# Putative glyoxalase superfamily protein PhnB: nanobody edits

Target, putative glyoxalase superfamily protein PhnB (possibly one domain of it): MNAIHELYPYLRVRNAARAIEFYAQAFGGVEQFRLTEPGGRIGHAEVKIGPATVMLSDEYPEHDMLGPTGDSRPSVLLHIHCDDVDELFARAVAAGATVVRPLI

Starting nanobody, numbered sequentially along the chain: QVQLVESGGGSVQAGGSLRLSCAASGYTFSKYLVGWFRQAPGKEREGVAALLAPIGRPYYADSVKGRFTVSLDNAKNTVYLQMNSLKPEDTALYYCAAGGAGLFLIYSPKAYSYWGQGTQVTVSA

Co-folded model of the target and the binder:
């Protein structure tokens, strides 16, 4: 059996520096490192949220690697299981998340 | 003022081993993506191995996987390529490349900002 050792979501975002700040404020994400081009574009970053690692980068339009727009309907979600959903929801909204569906 | 200097090339018989070194001045490898490339006569430059230096994660082209090992000595600011079980097809000019930031472009020469002049590896049958 060929063992899979790790699986990571890799996000392409329009502003990776801001996304890293958002994940820190909203979810206690801790930037592990980032790789920055001389012009400031982030080509790769890793953020640890609880036990999970999320990988991300800025857009690379010259390679047709674009992030979602405000109208995007993504088919992939990051599902978070936590001890206090109300607190995390409020924290995420305070950090800038947009509410799509209110807590039930 | 960034300089990368490769060394350790030479001639060996098939099945032999060589260790390439890439020393940097004006640059610190530990914060970047570092790559090894090679170019045989009449062929395009191809990625061989890379190191995501901040966490020490290596990457290898299929043609060299299991035979080549990339590593970094932070104290000496030097990247190594250990080449074992060498084949005549490994004959090429080998380049060290640094300053890469895009993991999805790990084998693209255009993704790297700094280059050495290369060291020749020749493997005889």
């Amino acid at each position: 059996m060929n063992a899979i050792h790790e699986l990571y979501p890799y996000l392409r975002v329009r502003n990776a520096a801001r996304a890293i700040e958002f994940y820190a404020q909203a979810f206690g994400g801790v930037e592990q490192f980032r790789l920055t081009e001389p012009g400031g574009r982030i080509g790769h970053a890793e953020v640890k949220i609880g036990p999970a690692t999320v990988m991300l980068s800025d857009e690379y339009p010259e390679h047709d690697m674009l992030g979602p727009t405000g109208d995007s309907r993504p088919s992939v979600l990051l599902h978070i299981h936590c001890d206090d959903v109300d607190e995390l929801f409020a924290r995420a909204v305070a950090a800038g998340a947009t509410v799509v569906r209110p807590l039930i | 003022q960034v300089q990368l200097v490769e060394s350790g090339g030479g001639s060996v018989q098939a099945g032999g081993s060589l260790r390439l070194s890439c020393a940097a001045s004006g640059y610190t490898f530990s914060k970047y993506l570092v790559g090894w490339f090679r170019q045989a006569p009449g062929k395009e430059r191809e990625g061989v191995a890379a190191l995501l230096a901040p966490i020490g994660r290596p990457y290898y082209a299929d043609s060299v996987k299991g035979r080549f090992t990339v590593s970094l000595d932070n104290a000496k600011n030097t990247v190594y390529l250990q080449m074992n079980s060498l084949k005549p097809e490994d004959t090429a000019l080998y380049y060290c490349a640094a300053g890469g930031a895009g993991l999805f472009l790990i084998y693209s020469p255009k993704a790297y900002s700094y280059w050495g002049q290369g060291t020749q590896v020749t493997v005889s049958a």

Every structure, contact and effect on binding described here was computed by a structure prediction model and its interface scoring; none was measured.

## L105G

With L105G present, the binder's hold on the target was predicted to loosen relative to the reference, which at this step was the starting design. Position 105 is in CDR3, where the binder's L105 lay against the target's Y60 and H63. The model could not place G105 with any confidence. Glycine has no side chain, so the likely cost was the greasy contact with those two rings. The edit was dropped and the starting design remained the reference.

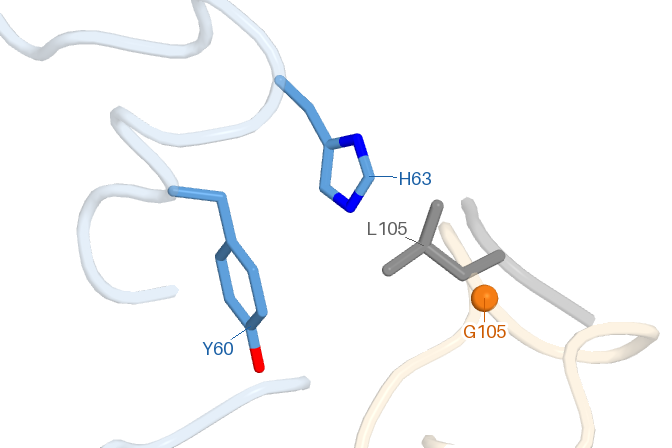
L105G, with the old side chain in gray, the new residue in orange and the target's Y60 and H63 in blue. Each close-up shows one of several predicted models, with close polar atoms joined by dashes; some don't hold up in repeat predictions, and the text doesn't count them.

## L33I

The predicted affinity of the L33I variant, set against the reference, came out ahead. In CDR1, the binder's L33 had only grazed the target's L35, whereas I33 made a firm contact with it. Nearby, the binder's Y32 also settled against L35 and hydrogen-bonded to the backbone of T36. In exchange, the binder's L52 lost its contact with L35, and A101 lost its contact with E37. Leucine and isoleucine are equally greasy, so the gain probably came from side-chain shape rather than added hydrophobicity. L33I was carried forward into the reference.

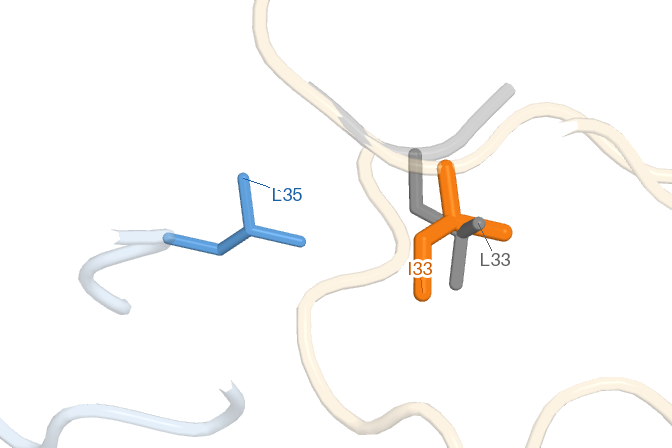
L33I beside the target's L35.

## L103Q

The predicted binding outcome for L103Q, with the reference as the point of comparison, was a large loss. Position 103 is in CDR3, where the binder's L103 rested against the target's H44. The model gave Q103 no reliable placement, so that contact could not be counted on. A plausible reason is that a polar amide was a poor substitute for a greasy side chain at this spot. The reference kept L103.

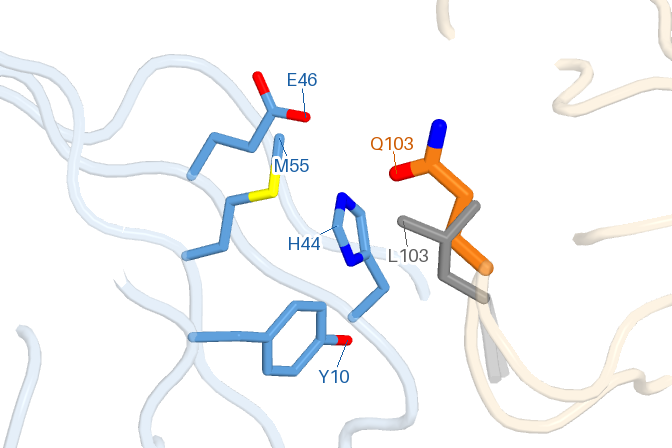
L103Q, with the target's Y10, H44, E46 and M55.

## G99W

For G99W, the predicted affinity was an improvement over the reference. The binder's G99, in CDR3, had no lasting contact with the target. W99 lay against the target's P38 and hydrogen-bonded through its side chain to the backbone of T36. The binder's A101 also regained its contact with E37. Tryptophan offers both a broad aromatic surface and a hydrogen-bonding group, and both appear to have been used here. G99W joined the reference.

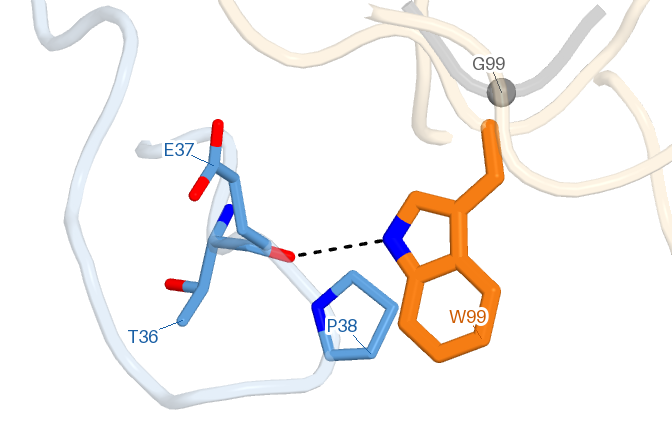
G99W, with the target's T36, E37 and P38.

## L105E

Against the target, the L105E variant was predicted to perform far worse than the reference. This step returned to CDR3 position 105, where the binder's L105 touched the target's Y60 and H63. E105 kept no lasting contact, and the whole predicted pose shifted. In the new pose, the binder's L52 and W99 reached L35, and W99 also met G43. However, W99 lost its hydrogen bond to the backbone of T36, and Y32 lost its contacts with L35 and T36. A charged side chain probably could not replace the greasy one. L105 stayed in the reference.

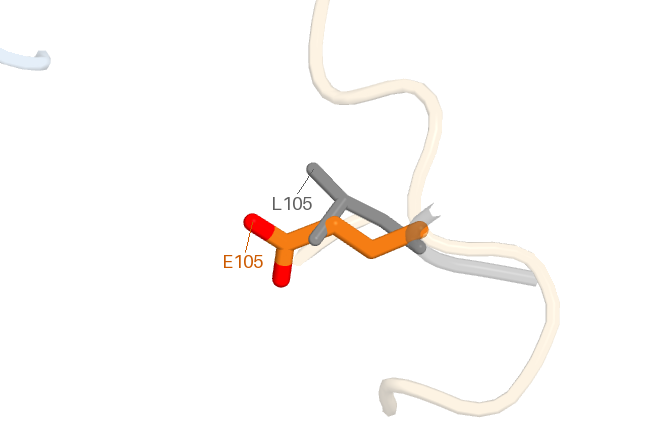
L105E, with the old binder laid onto the new pose; no target residue is close enough to be drawn.

## L103Y/L105Q

With L103Y/L105Q present, the binder's predicted hold on the target loosened by a wide margin. Both edits fell in CDR3, replacing the leucine against the target's H44 and the one against Y60 and H63. Neither Y103 nor Q105 could be placed confidently. Both new side chains are more polar than leucine, which may have hurt, but the pair was tried together and the loss cannot be divided between them. Neither edit was kept.

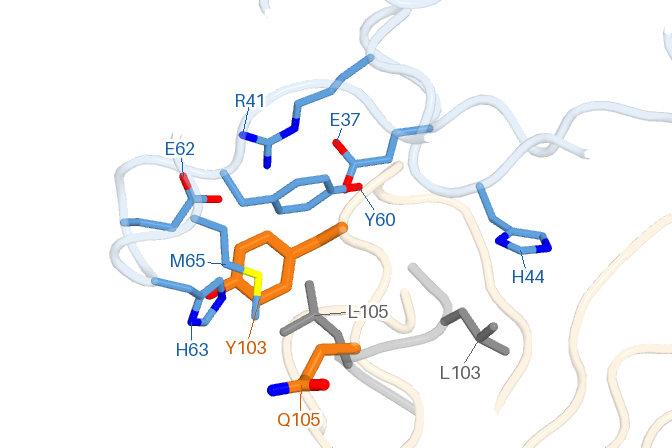
L103Y/L105Q laid onto the earlier design's pose, with the target's E37, R41, H44, Y60, E62, H63 and M65.

## W99F/S113D

The predicted affinity of the W99F/S113D variant, set against the reference, came out far behind. Both positions are in CDR3. F99 kept the contact with the target's P38 but lost the hydrogen bond that W99 had made to the backbone of T36. Position 113 only brushed P38, as serine and as aspartate alike. The binder's Y32 also lost its contact with T36, and A101 its contact with E37. Phenylalanine's side chain cannot form a conventional hydrogen bond, which may explain part of the loss, though the new negative charge at 113 could also have contributed. The reference was unchanged.

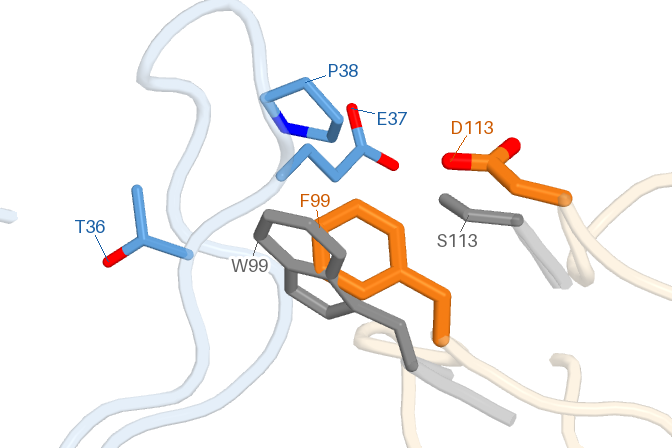
W99F/S113D, with the target's T36, E37 and P38.

## G102N

The predicted binding outcome for G102N, with the reference as the point of comparison, was a gain. In CDR3, the binder's G102 had only skimmed the target's G43 and Y60, while N102 rested properly against Y60. Its neighbor L105 added a contact with M65. These came at the price of the salt bridge between the binder's R57 and the target's E46. The side chain that glycine lacked probably supplied useful contact area, enough to outweigh that loss. G102N was carried forward.

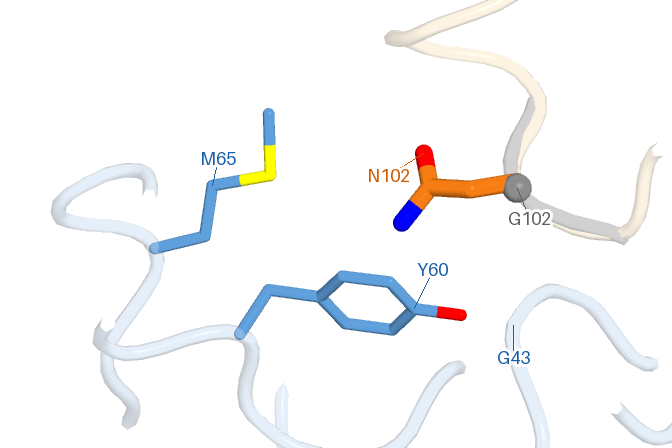
G102N, with the target's G43, Y60 and M65.

## Y32N

For Y32N, the predicted affinity showed no real departure from the reference. In CDR1, the binder's Y32 lay against the target's L35 and T36. The smaller N32 hydrogen-bonded to the backbone of T36 instead, while the binder's L52 and P54 gained contacts with L35. The new polar contact and the neighbors' shift may have offset the lost aromatic surface. The reference kept Y32.

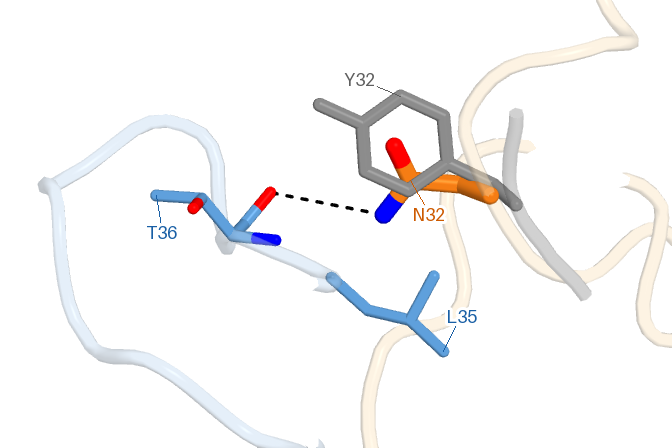
Y32N, with the target's L35 and T36.

## S113A

Against the target, the S113A variant was predicted to perform on par with the reference. S113, late in CDR3, only brushed the target's P38, and A113 did the same. Elsewhere, the binder's F104 picked up a contact with M65, with no clear effect on the outcome. Removing the hydroxyl probably mattered little because the residue was so lightly engaged. S113 was retained.

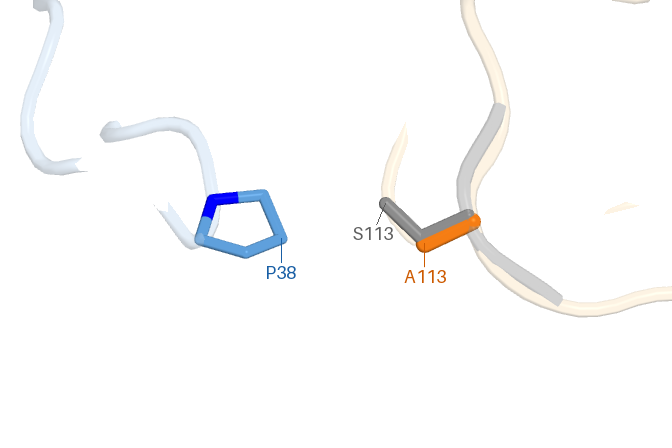
S113A beside the target's P38.

## K31Q

With K31Q present, the binder's predicted hold on the target stayed about the same. K31, in CDR1, had a passing contact with the target's L35, and so did Q31. Losing the positive charge made no visible difference, which suggests the charge was doing little for binding. K31 stayed in the reference.

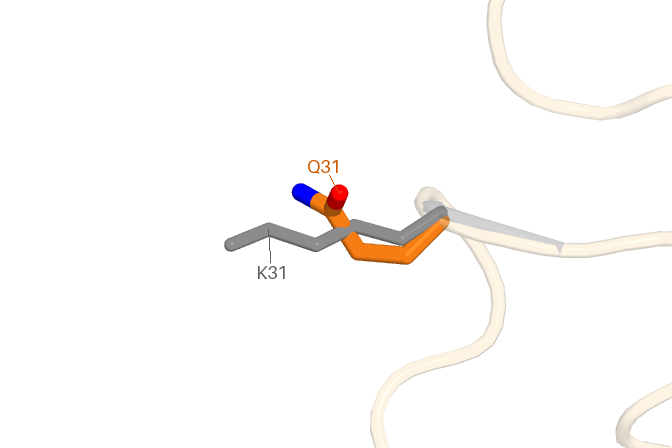
K31Q, with no target residue close enough to be drawn.

## F29L/I55R

The predicted affinity of the F29L/I55R variant, set against the reference, came out ahead. Position 29, in CDR1, had no lasting contact with the target before or after the edit. Position 55, in CDR2, had its isoleucine against the target's F33. R55 kept that contact and added a salt bridge with E46. Pairing opposite charges is a likely source of the gain, although the two edits were never tested apart. Both went into the reference.

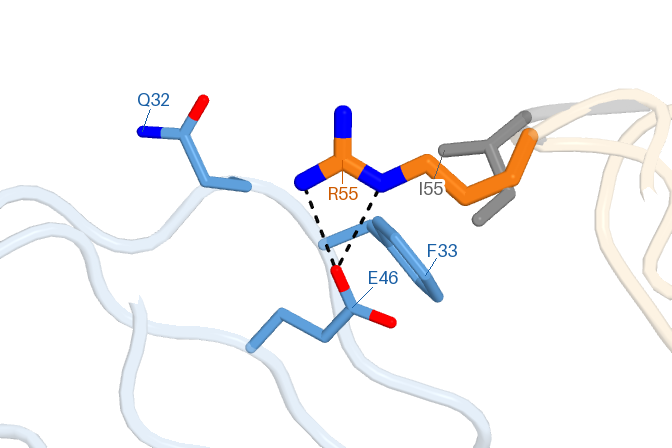
The I55R half of F29L/I55R, with the target's Q32, F33 and E46.

## A101S

The predicted binding outcome for A101S, with the reference as the point of comparison, was a wash. In CDR3, the binder's A101 touched the target's L35 and E37 and shared a backbone-to-backbone hydrogen bond with H44. S101 kept the L35 contact and the backbone bond but lost E37. Serine is nearly as small as alanine, which may be why the change was tolerated. The reference kept A101.

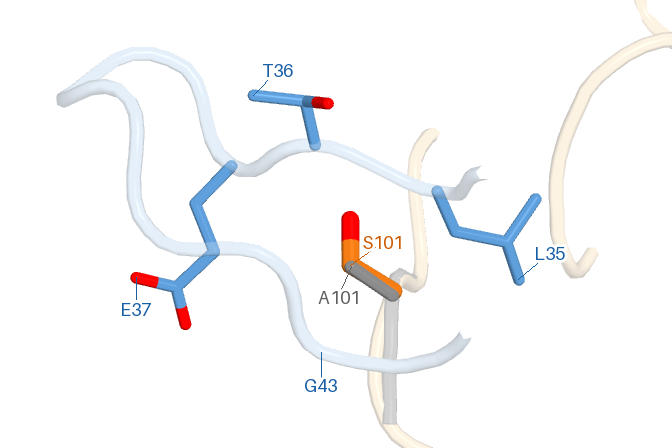
A101S, with the target's L35, T36, E37 and G43.

## A101L

For A101L, the predicted affinity was a decline from the reference. L101 kept alanine's contacts with the target's L35 and E37 and its backbone bond with H44, and it added T36. Other binder residues gained too: L52 met H44, R55 met Q32, and R57 formed a salt bridge with E46. Against this, Y32 lost T36, and W99 lost its hydrogen bond to the backbone of T36. The larger side chain may have crowded these neighbors out. A101 stayed.

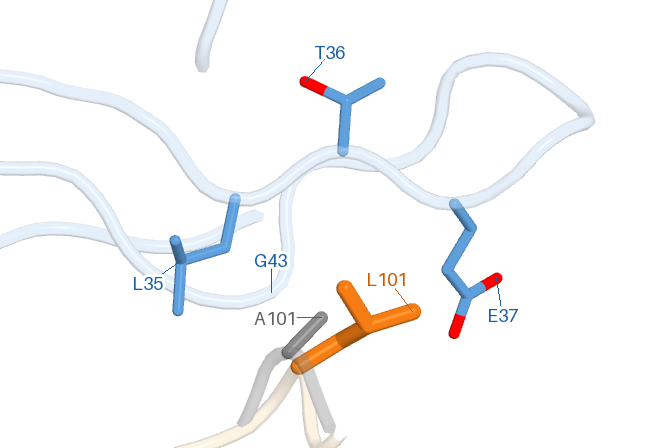
A101L, with the target's L35, T36, E37 and G43.

## L52P

Against the target, the L52P variant was predicted to perform far worse than the reference. In CDR2, the binder's L52 lay against the target's F33, and P52 made no lasting contact at all. Proline is smaller and more rigid than leucine, so it probably could not fill the same space. L52 was retained.

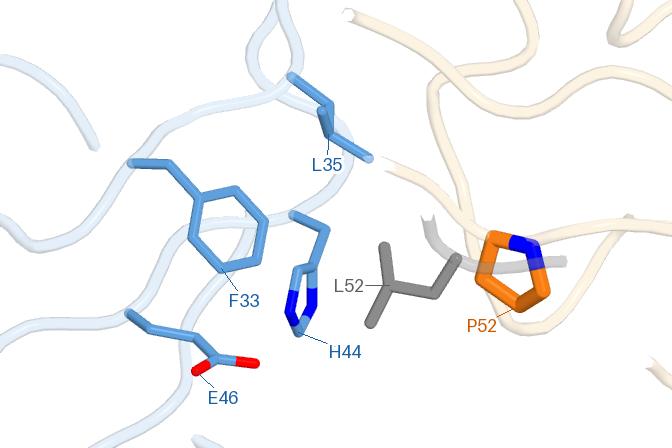
L52P, with the target's F33, L35, H44 and E46.

## W99V/A101M

With W99V/A101M present, the binder's predicted hold on the target loosened. In CDR3, V99 lost both of tryptophan's contacts, with P38 and with the backbone of T36. M101 reached the target's L35, T36 and E37, but the backbone bond with H44 disappeared. The binder's Y32 also lost T36, while L52 gained H44 and R55 gained contact and a hydrogen bond with Y8. Valine has neither an aromatic ring nor a hydrogen-bonding group, which may account for some of the loss; the share due to M101 is unknown. The reference stood.

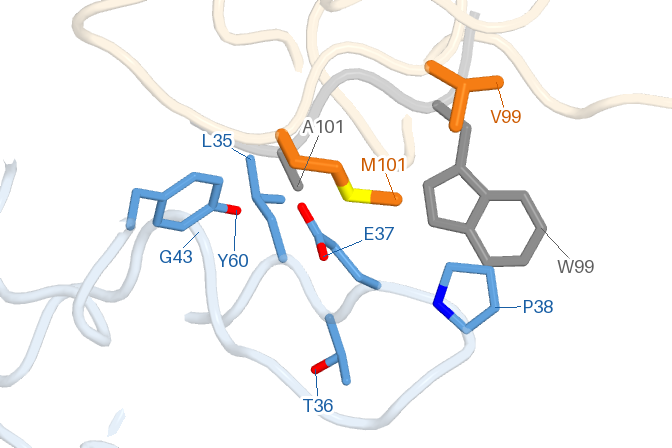
W99V/A101M, with the target's L35, T36, E37, P38, G43 and Y60.

## Best design

The best design combined F29L, L33I, I55R, G99W and G102N. It was predicted to bind far better than the starting nanobody, with a confidently modelled interface.

Final nanobody: QVQLVESGGGSVQAGGSLRLSCAASGYTLSKYIVGWFRQAPGKEREGVAALLAPRGRPYYADSVKGRFTVSLDNAKNTVYLQMNSLKPEDTALYYCAAWGANLFLIYSPKAYSYWGQGTQVTVSA

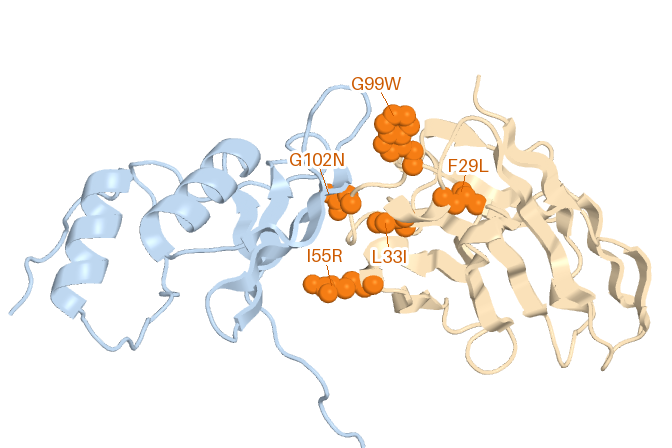
The whole final complex, with the target in pale blue, the binder in pale orange and the side chains that differ from the start as orange spheres.

## What this target wants from a binder

The predictions favor a greasy core with a few well-placed polar contacts. Leucine is the best choice seen at 52 (against F33), 103 (against H44) and 105 (against Y60, H63 and M65). Proline at 52, glutamine at 103, and glycine or glutamate at 105 all cost predicted affinity. At 33, isoleucine is favored over leucine for its contact with L35.

Position 99 favors tryptophan, which meets P38 and the backbone of T36. Phenylalanine and valine accompanied losses there, but each came with a second edit. Position 101 favors a small residue: alanine and serine scored alike, while leucine did worse. Asparagine at 102 improves on glycine by engaging Y60.

Arginine at 55 suits the acidic E46 while still touching F33, though its benefit was not separated from F29L. Positions 31, 32 and 113 tolerated the single edits tried, so they offer freedom rather than grip. The main things to avoid are polar or charged replacements for the CDR3 leucines, and bulk at 101.